# Designing a minibinder against a fungal CENP-V/GFA domain protein

The target is a CENP-V/GFA domain-containing protein from the Agaricales, an order of mushroom-forming fungi. The sequence used may represent just one domain of the protein.

Target sequence: MPADSSTTSNTTTTTTTASTPDQKLRTGSCLCGGVRYEVRGEPITTRVCHCANCKKATGAAFMTNGFFKEGQIRTIQGADLLKSFPDLNTESGTPLNRFFCSVCGSNVFLRSDPSGTRYDDIHIIALGTLDAPVEWSE

Starting binder, a helical minibinder of 93 residues: SLKEEAKIFFNDLDELIYYPESEIIAKLDKIIEKFPLPNLIVMMDILEEYLSELKEEIKESAPDSPLAEYYKALYEMFEKILKHIKEVYKRKQ

The target site combines strand residues, including R40, I44, T45, R47, F67 and L96, with the helical Q72 and several loops. These include the N-terminus, D22 and Q23, and the stretch from T117 to I122.

All structures and mutational effects described here come from computation rather than from experimental measurement. Every mutation is in the binder, and each variant is made from and compared with the working design, the best one up to that point. Initially this is the starting binder, which cannot be placed reliably on the target.

## The binder's loops and flanking helices

L54N+D64Y is predicted to impair binding. It exchanges a hydrophobic side chain in helix 3 for a polar one and places an aromatic ring in the loop that follows. Neither this variant nor the working design has a dependable binding mode, so the decrease cannot be traced to contacts.

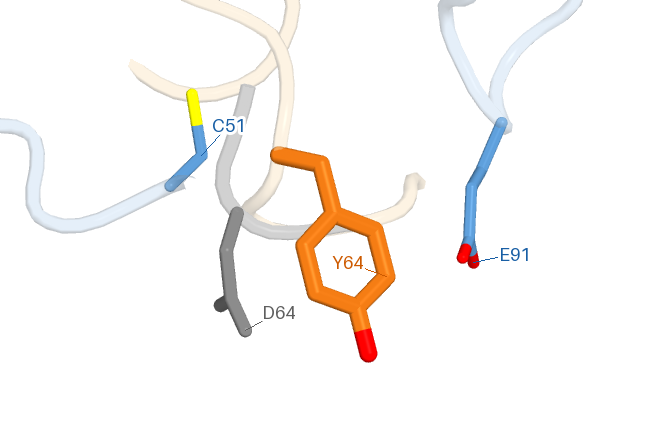
D64Y is shown with target C51 and E91; in all close-ups the old side chain is gray, the new one orange and the target's residues blue. The close-ups each come from a single predicted structure, whose polar contacts are dashed; the text follows the consensus of the predictions, so the two can differ.

With P20N+A73S, predicted affinity decreases. The loop after helix 1 loses a rigid proline, and helix 4 gains a hydroxyl in place of a helix-favoring alanine. Both changes could loosen the fold, but the complex remains too uncertain to support an explanation.

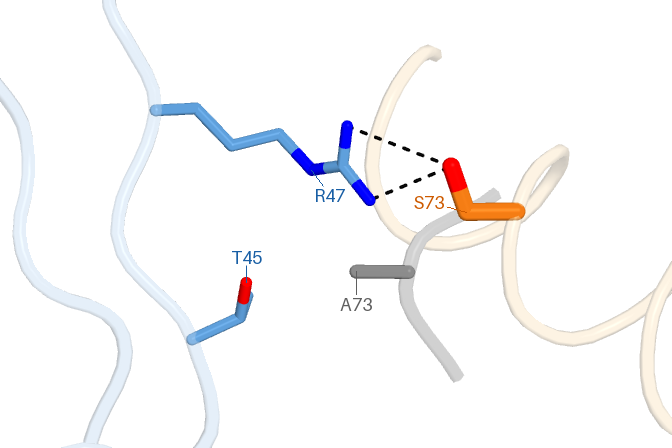
A73S is shown with target T45 and R47.

Y19E+Y50W+E69Y also lowers predicted affinity. A loop tyrosine becomes acidic, the aromatic side chain in helix 3 grows, and a glutamate in helix 4 becomes aromatic. No defined interface emerges, and the three effects cannot be separated.

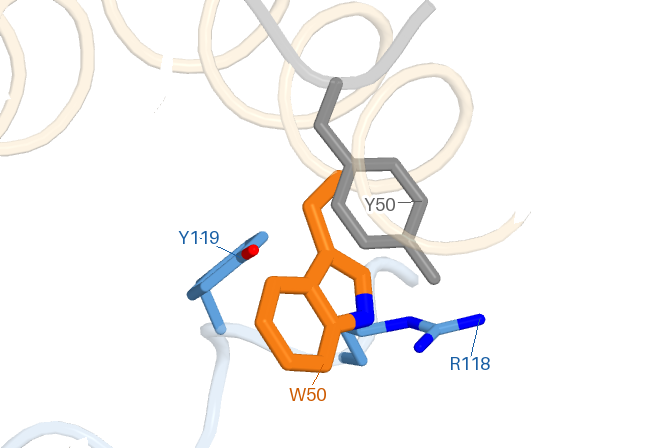
Y50W is shown with target R118 and Y119.

D14H+I17S+L54F is predicted to weaken binding. Helix 1 gives up a negative charge and a branched hydrophobic side chain, while helix 3 gains a phenyl ring. The binder's position on the target is still unresolved.

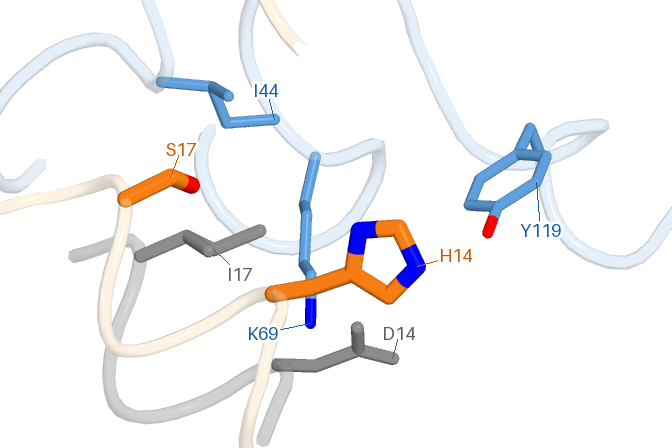
I17S and D14H are shown with target I44, K69 and Y119.

For L54W+D64P, predicted affinity again decreases. This variant puts a bulky indole in helix 3 and restricts the backbone of the next loop, with no trustworthy contacts to account for the result.

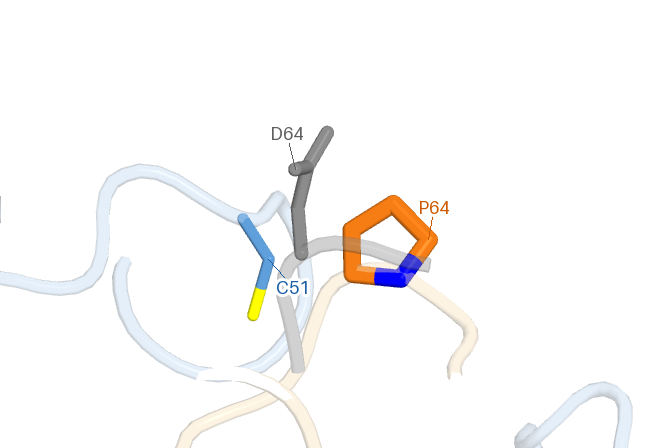
D64P is shown with target C51.

## Helices 1 and 4 and their adjoining loops

D14G is predicted to impair binding. Because it is a single mutation, the decrease belongs to this position in helix 1. Glycine both removes the carboxylate and tends to destabilize helices, and without a settled complex either could be responsible.

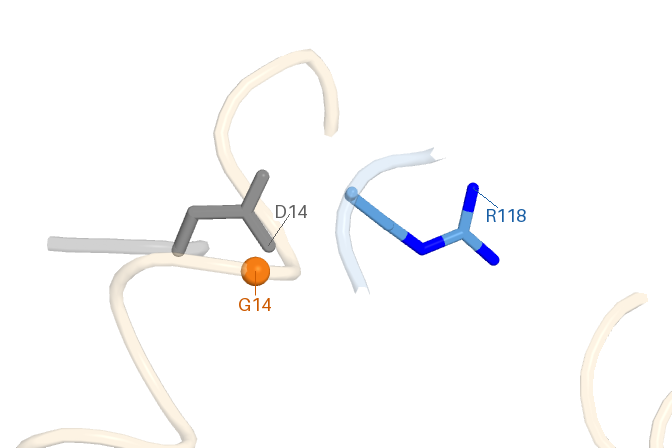
D14G is shown with target R118, with the old binder superimposed on the new pose.

A62S+Y70L leaves predicted affinity essentially unchanged. It adds a hydroxyl to the loop before helix 4 and replaces a tyrosine in that helix with leucine. Since neither design docks convincingly, the tie says little about what these positions need in a formed interface, and the working design is retained.

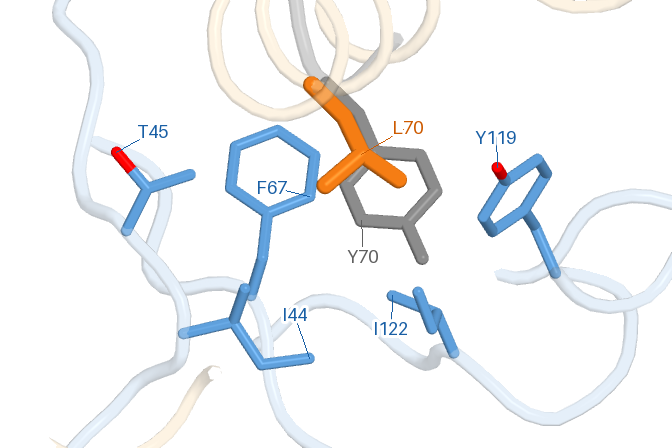
Y70L is shown with target I44, T45, F67, Y119 and I122.

Predicted affinity falls with L54I+S65A+L67F. The mutations introduce a β-branched residue in helix 3, remove a loop hydroxyl and enlarge a hydrophobic side chain early in helix 4. The binding mode stays undefined. Every variant that replaces binder L54 has fared worse, although each carries other mutations too.

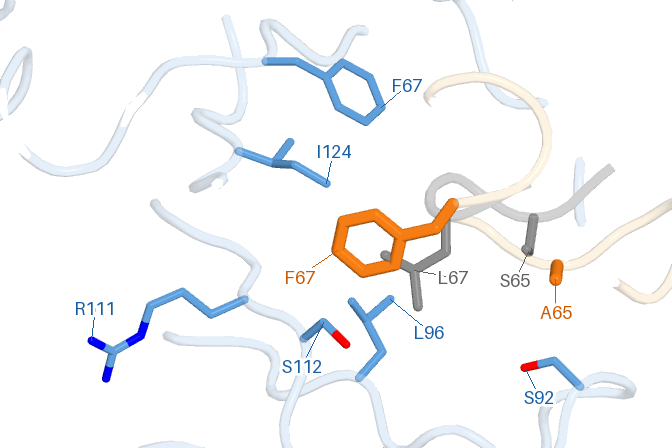
L67F and S65A are shown with target F67, S92, L96, R111, S112 and I124.

I17S+Y19W+A62E is predicted to impair binding. Helix 1 again loses its isoleucine, the adjacent loop gains a larger ring, and the loop before helix 4 gains a charge. The model offers no reliable contacts from which to infer a cause.

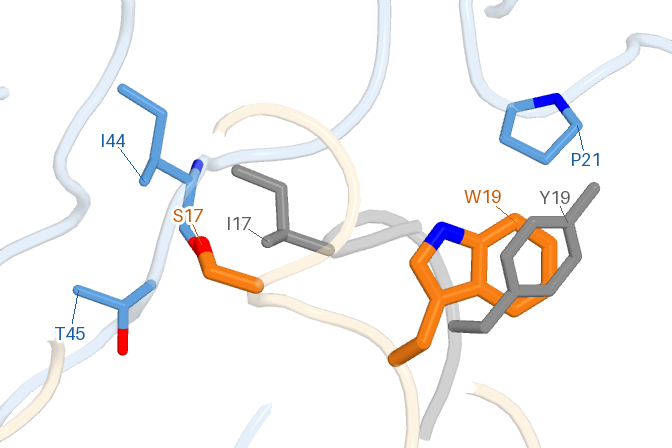
I17S and Y19W are shown with target P21, I44 and T45, with the old binder superimposed on the new pose.

With L16I+E69I, predicted affinity increases greatly, and this variant becomes the working design. The binder now takes up a well-defined position on the target. Its I69, in helix 4, lies against target R47 and F67, whereas its I16, in helix 1, makes no consistent contact with the target.

Isoleucine plausibly suits this patch because it can cover the phenylalanine ring and the aliphatic part of the arginine without burying a charge. The earlier variant containing E69Y did not dock, so a compact aliphatic shape may matter, or the accompanying mutations may have masked a benefit. L16I could also contribute through the binder's own packing, as neither mutation is tested alone.

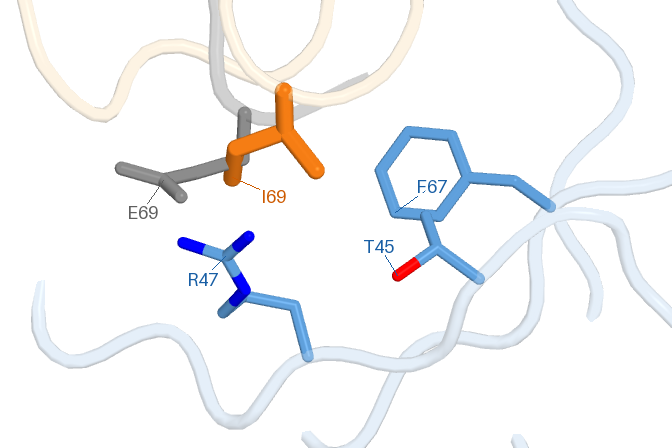
E69I is shown with target T45, R47 and F67.

## Helix 2, the preceding loop and helix 4

K27V is predicted to impair binding severely. In the working design, K27 in helix 2 forms a salt bridge with target D22. Valine can neither reach as far nor pair with the carboxylate, and the complex as a whole becomes uncertain again. This suggests that the charge pair helps hold the binder in place, although the lower helix propensity of valine may add to the loss.

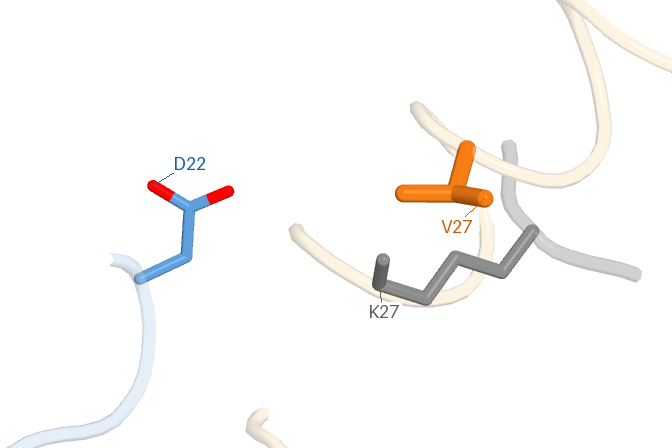
K27V is shown with target D22.

L67R increases predicted affinity and is carried into the working design. At this position in helix 4, both leucine and arginine rest against target I122, so the contacts do not explain the gain. Arginine may keep the nonpolar contact through its long stem while presenting a charged tip to solvent. That would fit a partly exposed position, where the earlier variant containing L67F brought no benefit.

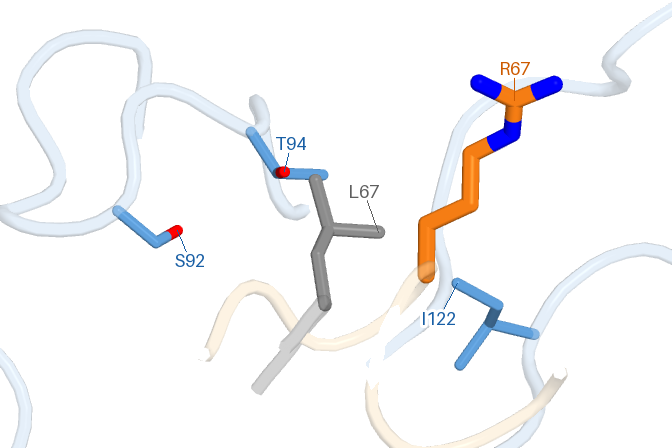
L67R is shown with target S92, T94 and I122.

Y19M+Y70T causes a large decrease in predicted affinity. Binder Y19, in the loop after helix 1, hydrogen-bonds to target D22 and lies against D22 and Q23. Methionine lacks the hydroxyl and only grazes target D22 and E42. In helix 4, Y70 covers target I44 and F67, while the much smaller threonine contacts target I122 instead.

The rest of the interface also shifts. The binder loses the backbone hydrogen bond from D14 to target K69, the contact of I17 with target I44, and the salt bridge from E53 to target R118. A new contact between binder P66 and target I124 and a hydrogen bond from binder Y71 to target T117 do not compensate. Both tyrosines appear useful, but the loss cannot be divided between them.

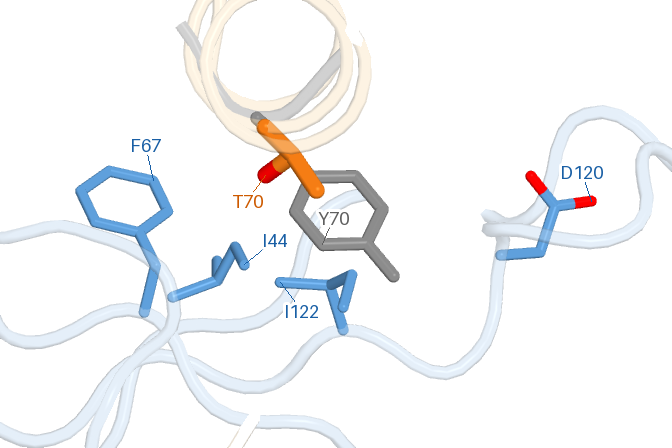
Y70T is shown with target I44, F67, D120 and I122.

## Helices 1, 3 and 4

Y18L+Y50N+M77K is predicted to improve binding, and all three mutations enter the working design. In helix 1, L18 keeps the main-chain hydrogen bond with target E42 and the contact with target Q72. It gives up the tyrosine's contacts with target I44 and K69 and a backbone hydrogen bond to target Q23. Nearby, binder E15 gains a hydrogen bond to target Q23 and a salt bridge with target R40.

In helix 3, Y50 had simply rested against target Y119. N50 instead contacts target M1 and hydrogen-bonds to target R118 and the backbone of target P2, while its own backbone bonds to target Y119. In helix 4, K77 lies against target I44 as methionine did. Binder D14 loses its backbone hydrogen bond to target K69, and binder R67 no longer contacts target I122.

The added polar interactions are a likely source of the gain. A small amide that both donates and accepts hydrogen bonds may suit position 50 better than a large ring, consistent with the decrease for the variant containing Y50W. However, no variant isolates any of the three mutations.

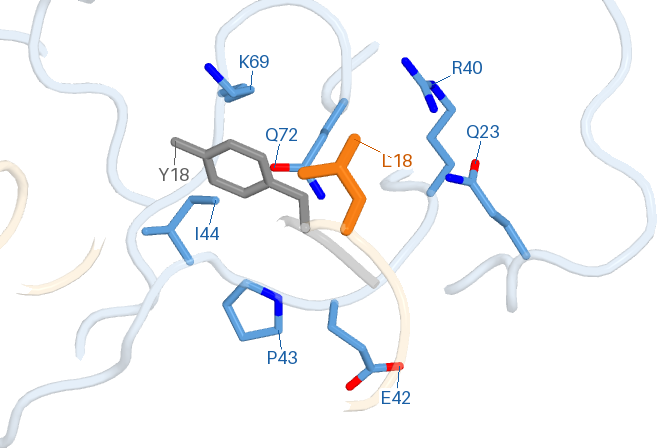
Y18L is shown with target Q23, R40, E42, P43, I44, K69 and Q72.

E5M+P66H+F78Y has no appreciable effect on predicted affinity and is not retained. Position 5, in helix 1, has no lasting target contact with either side chain. At the start of helix 4, histidine preserves the proline's contacts with target F67 and L96 and trades target I122 for I124. Further along, F78 lies against target M1, whereas tyrosine only brushes target K69.

Elsewhere, binder E57 meets target T117, binder R67 hydrogen-bonds to the backbone of target D113, and binder Y70 hydrogen-bonds to target D121. These gains and losses may cancel, and they show that new contacts need not raise predicted affinity.

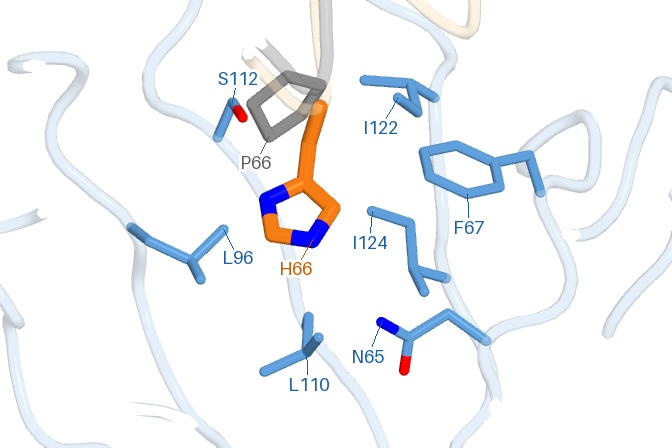
P66H is shown with target N65, F67, L96, L110, S112, I122 and I124.

With A6K+L51I+Y71Q, predicted affinity decreases. Binder A6 in helix 1 and L51 in helix 3 have only glancing contacts, with target A3 and M1 respectively, and their replacements have no stable ones. In helix 4, Y71 lies against target Y119 and hydrogen-bonds to the backbone of target D120. Glutamine still touches target Y119 but bonds to that residue's backbone instead.

The binder also gains a hydrogen bond from N50 to target Y119 and contacts from L74 to target Y119 and from E57 to target T117. Losing the pairing of two aromatic rings may outweigh these additions, although the other two mutations could also disturb the binder's helices.

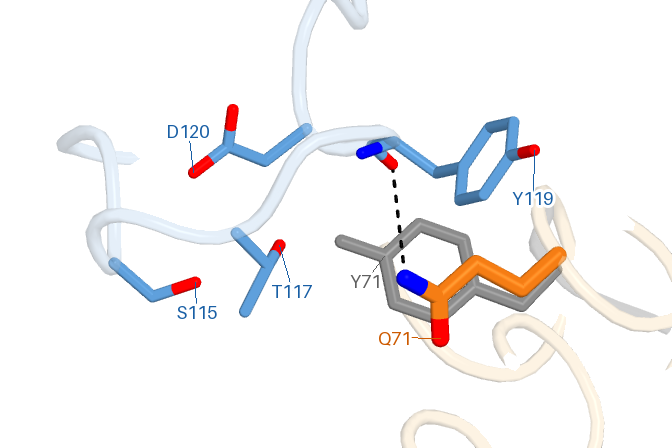
Y71Q is shown with target S115, T117, Y119 and D120.

## The complete interface

The best design overall carries L16I+Y18L+Y50N+L67R+E69I+M77K. Its predicted affinity is far higher than that of the starting binder, and its interface is modelled with confidence.

Final sequence: SLKEEAKIFFNDLDEIILYPESEIIAKLDKIIEKFPLPNLIVMMDILEENLSELKEEIKESAPDSPRAIYYKALYEKFEKILKHIKEVYKRKQ

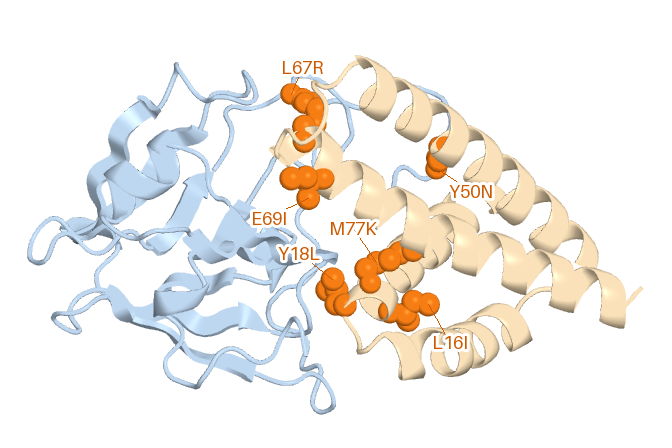
The final complex is shown with the target in pale blue, the binder in pale orange and the side chains that differ from the start as orange spheres.

The predictions favor a nonpolar center over the target's strands, supplied mainly by binder helix 4. A compact aliphatic side chain at binder position 69 suits target R47 and F67. Binder Y70 spans target I44, F67 and I122 and hydrogen-bonds to D120, while binder P66 covers target F67, L96 and I122. Binder I17, A73, L74 and the stem of K77 surround target I44.

Around this center, the target's loops favor a mixture of packing and matched polar groups. Target Y119 is met by binder Y71, L54 and E57, with the small polar N50 bonding nearby. Target D22 pairs with a positive charge at binder position 27 and a hydroxyl from binder Y19. Acidic binder residues D14, E15 and E53 form salt bridges with target K69, R40 and R118 respectively, and binder F10 and F78 rest against target M1. At binder position 67, arginine is favored over leucine, for reasons the contacts leave open.

The clearest change to avoid is removing the lysine opposite target D22. The predictions also disfavor glycine at binder position 14 and, on the evidence of combined mutations, replacing binder I17, L54 or the tyrosines at 19, 70 and 71. Extra aromatic bulk at binder positions 50, 54 and 67 shows no predicted benefit, although those variants were assessed without a defined interface.